The surface covered by this nanobody, on a bacterial YEATS domain-containing protein, consisted mostly of loops, with a few adjoining strand residues, and mixed aromatic side chains with small polar ones. Binding was never measured; all structures and outcomes here are computed predictions.

Target sequence: MDIQIKQNVIRSSDGRIKYKRFSPNGRDHYHLGVWIDGEERDLDQISFVEYRLHSTFTNPLRRSANRRNNFSITFWTWGMFQIEVTLHLHNGQTQRLSHNLAYQLPADEGNNYVDVSQKEEC

Starting nanobody: QVQLQESGGGLVQAGGSLRLSCVASGRLSSDYVMVWFRQAPGKERKFVAAIGGGQTNYAESVKGRFTISRDNAKNTVHLQMNSLKPEDTAVYYCHSQALLGDKEYWGKGTQVTVSS

Backbone model:
Amino acid sequence: MDIQIKQNVIRSSDGRIKYKRFSPNGRDHYHLGVWIDGEERDLDQISFVEYRLHSTFTNPLRRSANRRNNFSITFWTWGMFQIEVTLHLHNGQTQRLSHNLAYQLPADEGNNYVDVSQKEEC
Amino acid sequence: QVQLQESGGGLVQAGGSLRLSCVASGRLSSDYVMVWFRQAPGKERKFVAAIGGGQTNYAESVKGRFTISRDNAKNTVHLQMNSLKPEDTAVYYCHSQALLGDKEYWGKGTQVTVSS
Repeated sequence: MDIQIKQNVIRSSDGRIKYKRFSPNGRDHYHLGVWIDGEERDLDQISFVEYRLHSTFTNPLRRSANRRNNFSITFWTWGMFQIEVTLHLHNGQTQRLSHNLAYQLPADEGNNYVDVSQKEEC
Repeated sequence: QVQLQESGGGLVQAGGSLRLSCVASGRLSSDYVMVWFRQAPGKERKFVAAIGGGQTNYAESVKGRFTISRDNAKNTVHLQMNSLKPEDTAVYYCHSQALLGDKEYWGKGTQVTVSS
């Protein structure tokens, strides 16, 4: 089974990068998506995926059984950390993978970022 | 779960000093920013000072008068408040905010009253 972990920085519908600030002197948090990718026959063997986020997340063990979106999850974060990924196969077997979350953001040009601190998002 | 407990508030005359402490009941590592906020009666809660993420920051109204410090071994944060003014009268809250995740904790607050 050849499964890769993919990620992206999720933008608003107008193409801007969304951010939140949880503390006046904290870090801006960005909306991240993480999913698995591979051949359809390999993905079809998977019943659900668990992603273990950093321990400072509320409910850090995240789960997706949605094959249609390649078992994706989303969350808000600043910085970089390792995500432990556990594939749960329909046959009851498991496979563990590791993903180092890392991303690059474009320079702030004054119009390519949007503050969404007043919205609730997972 | 982490609980935060503030202490050191009270009544002081203008020009005086107080030292606030915030003790955490659980481990708070370098993964958290520790913040002091204050709220005067009938006003919104306002930022005072923060320590964490490799830096310290102060609201302009307290810069030069207040000093935040942190003792990670004792899970304690301090706010040394000097040259106090009646405008500093407020309930002071200790707050912790995760750097990477979304966990946060609030203390119950301690009253500071500065008489003229």

Numbering is sequential along each chain, not by an antibody scheme. The binder's CDR2 lay against target Asn25 and Arg27, while CDR3 reached target Phe22, the His54–Thr58 loop and the patch around Trp78 and Phe81. Each mutant was built on the reference, meaning the best design so far, initially the starting nanobody.

## Mutant 1: Y32R+Q55V+D102F

Versus the reference, Y32R+Q55V+D102F was predicted to be much the weaker binder. Binder Tyr32 had rested on target Thr56, binder Gln55 had grazed target Asn25, and binder Asp102 had hydrogen-bonded to target Thr56 and Thr58. The mutant could not be placed reliably. Losing the aspartate's side-chain bonds was one plausible cause, though no substitution was isolated.

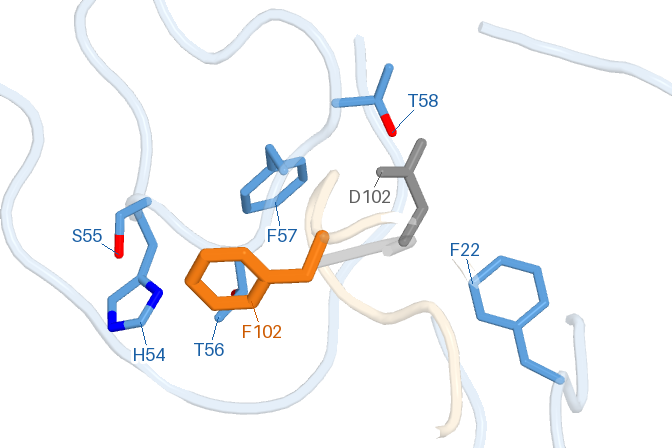
D102F laid onto the reference pose near target Thr56, Phe57 and Thr58, with the old side chain gray, the new one orange and target residues blue. Throughout, dashed lines are the polar contacts of just the one model drawn; the text follows the consensus of the predictions, so the two can differ.

## Mutant 2: D102Y

Should D102Y be made, the prediction ran, recognition of the target would deteriorate sharply. Binder Asp102 had bonded to both the backbone and side chain of target Thr58. No dependable pose emerged with tyrosine, suggesting that a bulky ring could not replace this compact hydrogen-bond acceptor.

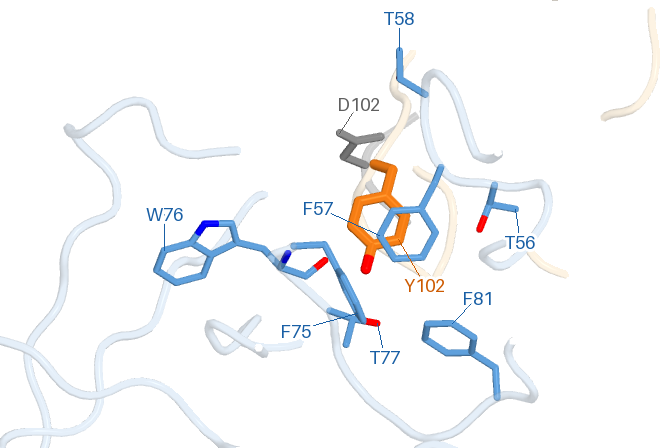
D102Y laid onto the reference pose beside target Thr56, Phe57 and Thr58.

## Mutant 3: Q97R

Predicted binding after Q97R was stronger. In CDR3, Gln97 had touched target Phe22 and Ser23, whereas arginine kept only Phe22. The gain may have come from the attraction between a positive charge and an aromatic ring. This mutant became the reference.

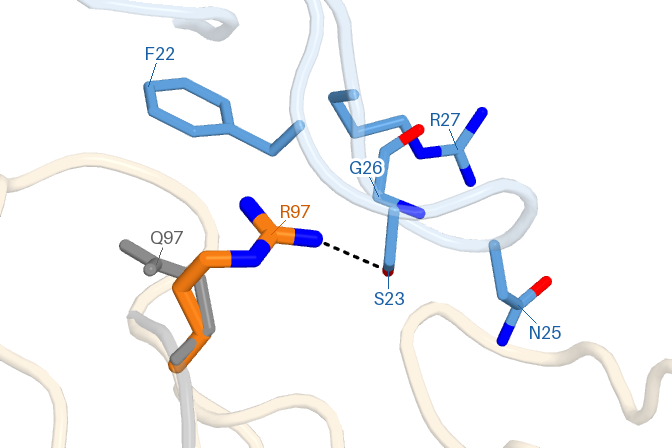
Q97R beside target Phe22, Ser23 and Arg27.

## Mutant 4: I51Q+G101I

The model classed I51Q+G101I as strongly affinity-lowering. Ile51 in CDR2 had only brushed target Asn25, while the backbone of Gly101 in CDR3 had bonded to target Thr56. The mutant's placement was uncertain. A branched side chain may have distorted the loop at the glycine, but a polar residue at 51 could also have unsettled the nanobody.

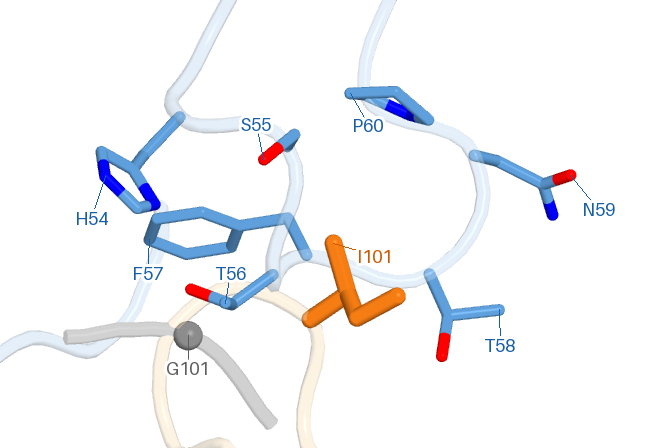
G101I laid onto the reference pose along target His54 to Pro60.

## Mutant 5: L100F+D102N

From what the model said, L100F+D102N likely diminished binding greatly. Binder Leu100 had nestled among target His54, Trp78, Gly79 and Phe81, and binder Asp102 had held target Thr58. Without a trustworthy pose, crowding by the ring could not be distinguished from loss of the carboxylate.

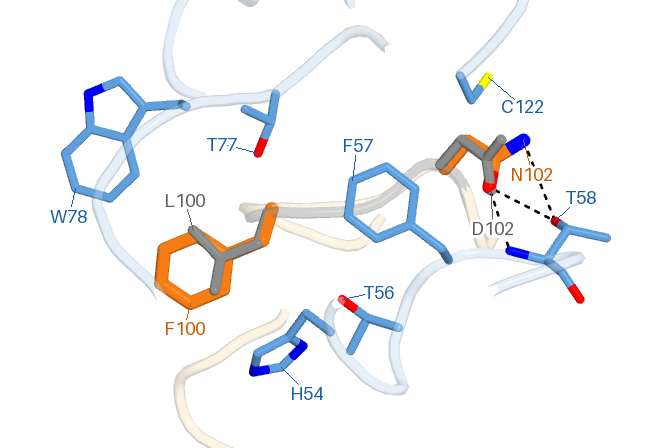
L100F+D102N with target His54, Thr56, Thr58 and Trp78.

## Mutant 6: N57A+L100I

The binder was altered by N57A+L100I, and its predicted grip was thereby tightened. Ala57 in CDR2 still met target Asn25. Binder Ile100 kept target His54, Phe81 and the backbone bond to Thr77, but gave up Trp78 and Gly79.

Elsewhere, binder Leu99 gained target Trp78 and binder Asp102 gained target Phe57, while binder Ala50 lost target Asn25. CDR3 may have settled more snugly, though neither substitution could be credited alone. Both were carried forward.

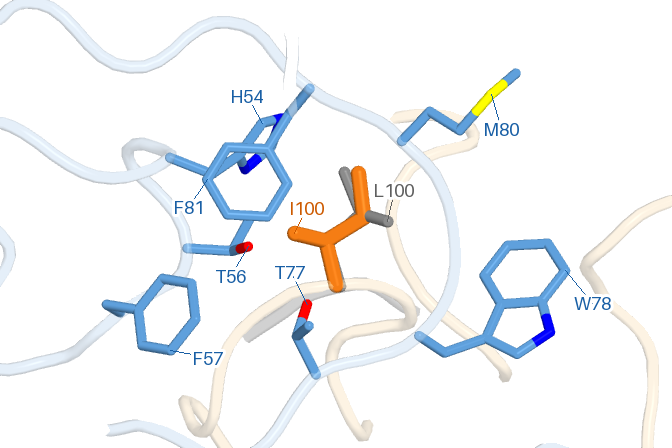
L100I among target His54, Thr77, Trp78 and Phe81.

## Mutant 7: G53R+Q55E+D102N

Against the new reference, G53R+Q55E+D102N was modelled as a far weaker binder. The backbone of binder Gly53 had bonded to target Arg27, which binder Gln55 also skimmed, and binder Asp102 had engaged target Thr56 to Thr58. No reliable complex resulted. Placing arginine near arginine, or neutralizing the aspartate, could have contributed.

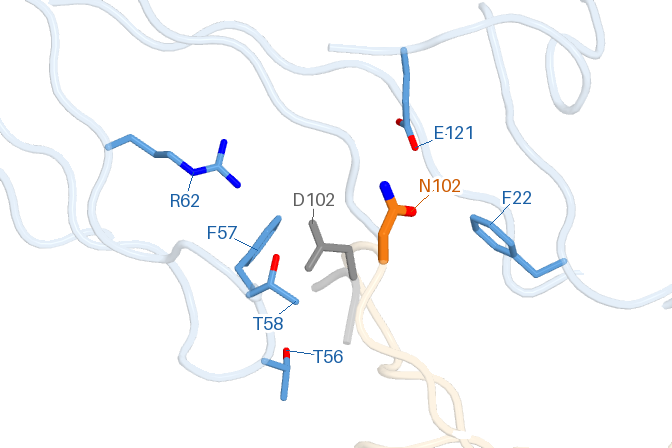
D102N laid onto the reference pose near target Thr56, Thr58 and Arg62.

## Mutant 8: Q55Y+L99R+G101S

With Q55Y+L99R+G101S, recognition was expected to deteriorate severely. Binder Gln55 had been peripheral, but binder Leu99 had leaned on target Arg27 and Trp78, and binder Gly101 had bonded to target Thr56. The new contacts were unresolved, leaving charge repulsion at 99 and lost glycine flexibility as conjectures.

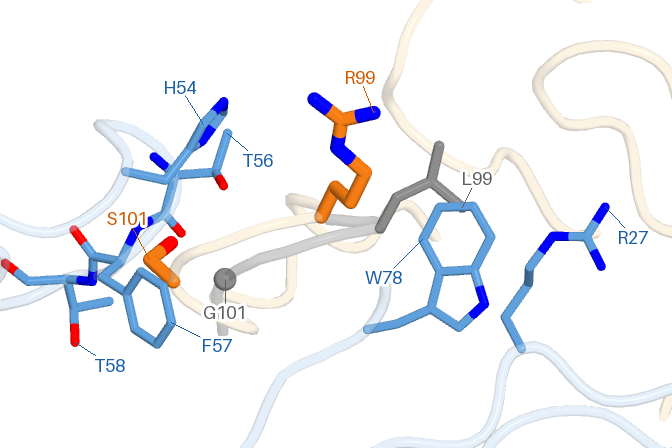
L99R+G101S laid onto the reference pose by target Arg27, Thr56 and Trp78.

## Mutant 9: R97F+A98S+I100L

Computed binding after R97F+A98S+I100L was much weaker. Binder Arg97 had contacted target Phe22, binder Ala98 target Thr56, and binder Ile100 target His54 and Phe81. The mutant found no convincing position. Because earlier references had accommodated leucine at 100, suspicion fell more on the other substitutions.

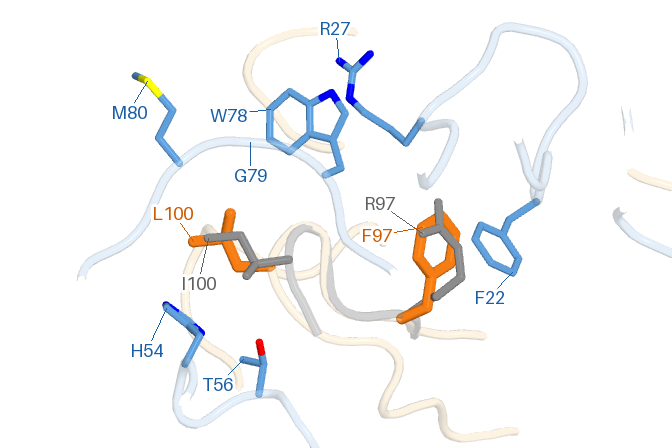
R97F+I100L laid onto the reference pose with target Phe22, His54 and Trp78.

## Mutant 10: R97E

R97E was predicted to be strongly affinity-lowering. Glutamate left target Phe22 and hydrogen-bonded to target Ser23, while binder Gly101 gained a backbone bond to target His29. These bonds apparently did not repay the loss of arginine against the ring, whose electron-rich face is a poor partner for a negative charge.

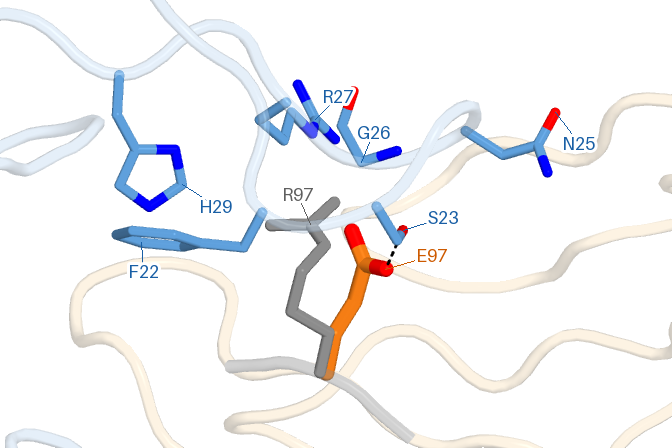
R97E beside target Phe22, Ser23 and His29.

## Mutant 11: G52R+R97W+L99V

According to the model, G52R+R97W+L99V likely weakened binding by a wide margin. Binder Gly52 had made no lasting contact, whereas binder Arg97 and Leu99 had covered target Phe22, Arg27 and Trp78. No credible pose remained. Lost charge at 97, shorter reach at 99 and added bulk in CDR2 were all possible causes.

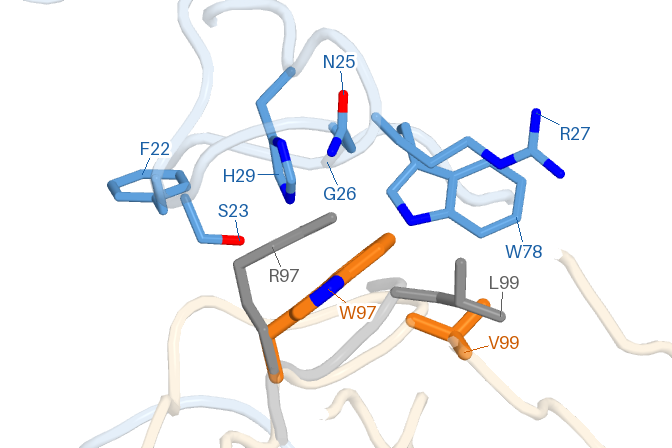
R97W+L99V with target Phe22, Arg27 and Trp78.

## Mutant 12: Q55K

The binder received Q55K, and its modelled grip stayed about as it was. Glutamine had only skimmed target Asn25 and Arg27; lysine lay against Asn25 and bonded to it through its own backbone. The added contacts brought no evident benefit, and the reference kept Gln55.

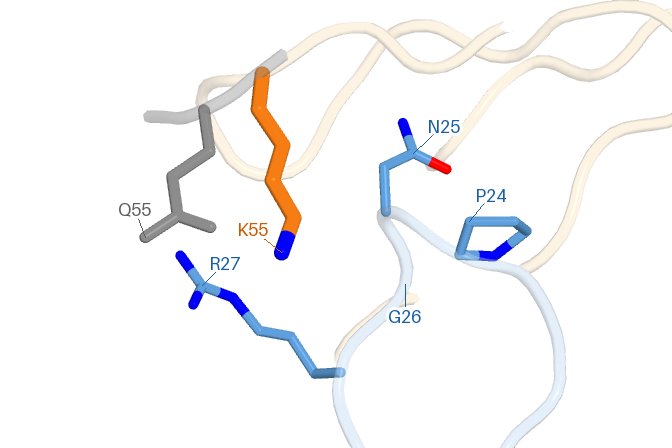
Q55K beside target Pro24, Asn25 and Arg27.

## Mutant 13: I100F+D102N

Compared with the reference, I100F+D102N was computed to be by far the weaker binder. Binder Ile100 had fitted against target His54 and Phe81, and binder Asp102 against target Thr56 to Thr58. As in mutant 5, this pairing gave no secure placement, and the effects of the larger ring and the neutral amide remained entangled.

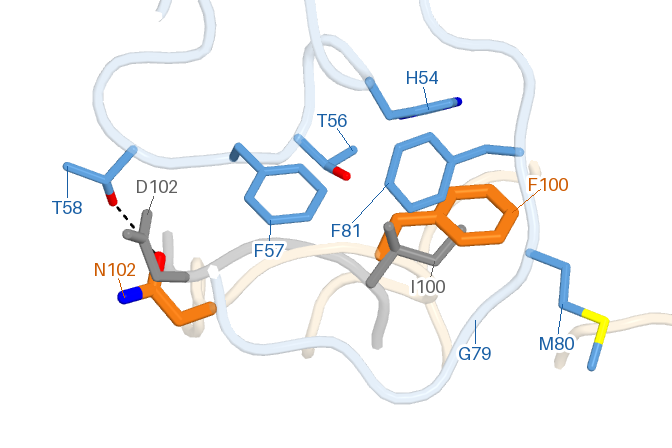
I100F+D102N with target His54, Thr58 and Phe81.

## Mutant 14: R97F

Were R97F made alone, recognition was predicted to deteriorate steeply. Binder Arg97 had lain against target Phe22, and with phenylalanine the complex became uncertain. The site seemed to prefer a flexible, positive side chain to another ring, which could also have accounted for mutant 9.

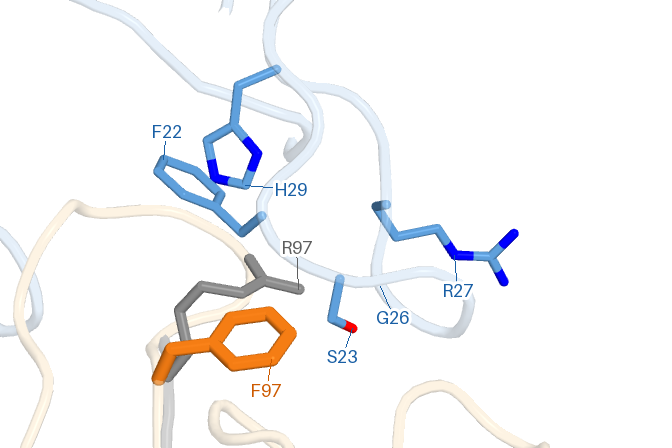
R97F near target Phe22, Ser23 and Arg27.

## Mutant 15: V33T+Q55T+L99M

Modelled binding after V33T+Q55T+L99M was stronger. In CDR1, Val33 had lacked a steady partner, and threonine lightly touched target Ser23, Asn25 and Arg27. Binder Thr55 replaced a glancing contact with hydrogen bonds to the backbone and side chain of target Asn25. Binder Met99 preserved leucine's contacts with target Arg27, Trp78 and His29, and binder Ala57 gained target Pro24.

The short hydroxyl side chain at 55 offered a plausible explanation, but it was not tested alone. All three substitutions entered the reference.

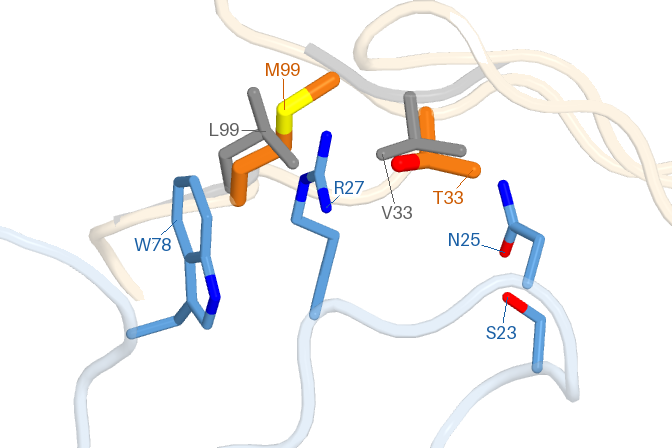
V33T+L99M with target Ser23, Asn25, Arg27 and Trp78.

## Mutant 16: R97F

On the updated reference, the model classed R97F as strongly affinity-lowering. Binder Arg97 had still rested on target Phe22, and the mutant again could not be positioned with confidence. The new bonds from CDR2 apparently did not compensate, and arginine stayed.

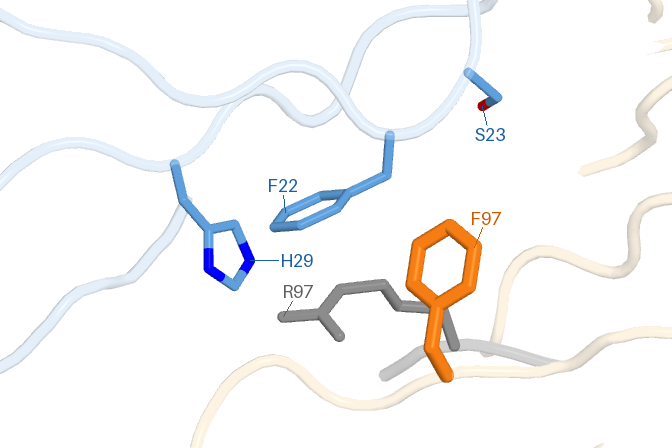
R97F laid onto the reference pose by target Phe22, Ser23 and His29.

## What the predictions favored

The best design was mutant 15, carrying V33T+Q55T+N57A+Q97R+L99M+L100I. It was predicted to bind far better than the starting nanobody, with a confidently modelled interface.

Final sequence: QVQLQESGGGLVQAGGSLRLSCVASGRLSSDYTMVWFRQAPGKERKFVAAIGGGTTAYAESVKGRFTISRDNAKNTVHLQMNSLKPEDTAVYYCHSRAMIGDKEYWGKGTQVTVSS

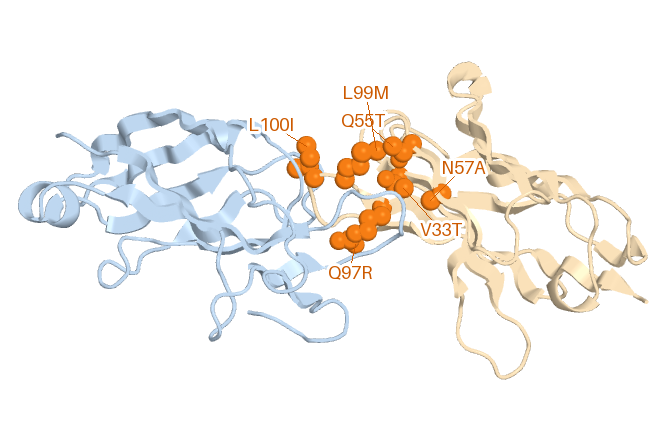
The whole final complex, with the target pale blue, the binder pale orange and the substituted side chains as orange spheres.

CDR3 carried most of the interface. The predictions favored arginine at binder position 97 against target Phe22, and aspartate at 102 for hydrogen bonds to target Thr58. Between them they favored nonaromatic hydrophobic residues: methionine or leucine at 99 against target Arg27 and Trp78, and isoleucine or leucine at 100 against target His54, Trp78 and Phe81. Binder Gly101, Asp102 and the unvaried Lys103 held target Thr56 through their backbones.

Facing target Pro24 and Asn25, the favored CDR2 had small residues, threonine at 55 and alanine at 57, although each arrived alongside other substitutions.

The clearest choices to avoid were glutamate or phenylalanine at 97 and tyrosine at 102, each predicted to be very costly alone. Phenylalanine at 100, asparagine or phenylalanine at 102, and replacements for binder Gly52, Gly53 or Gly101 appeared only in poorly rated combinations, so the case against them was less direct.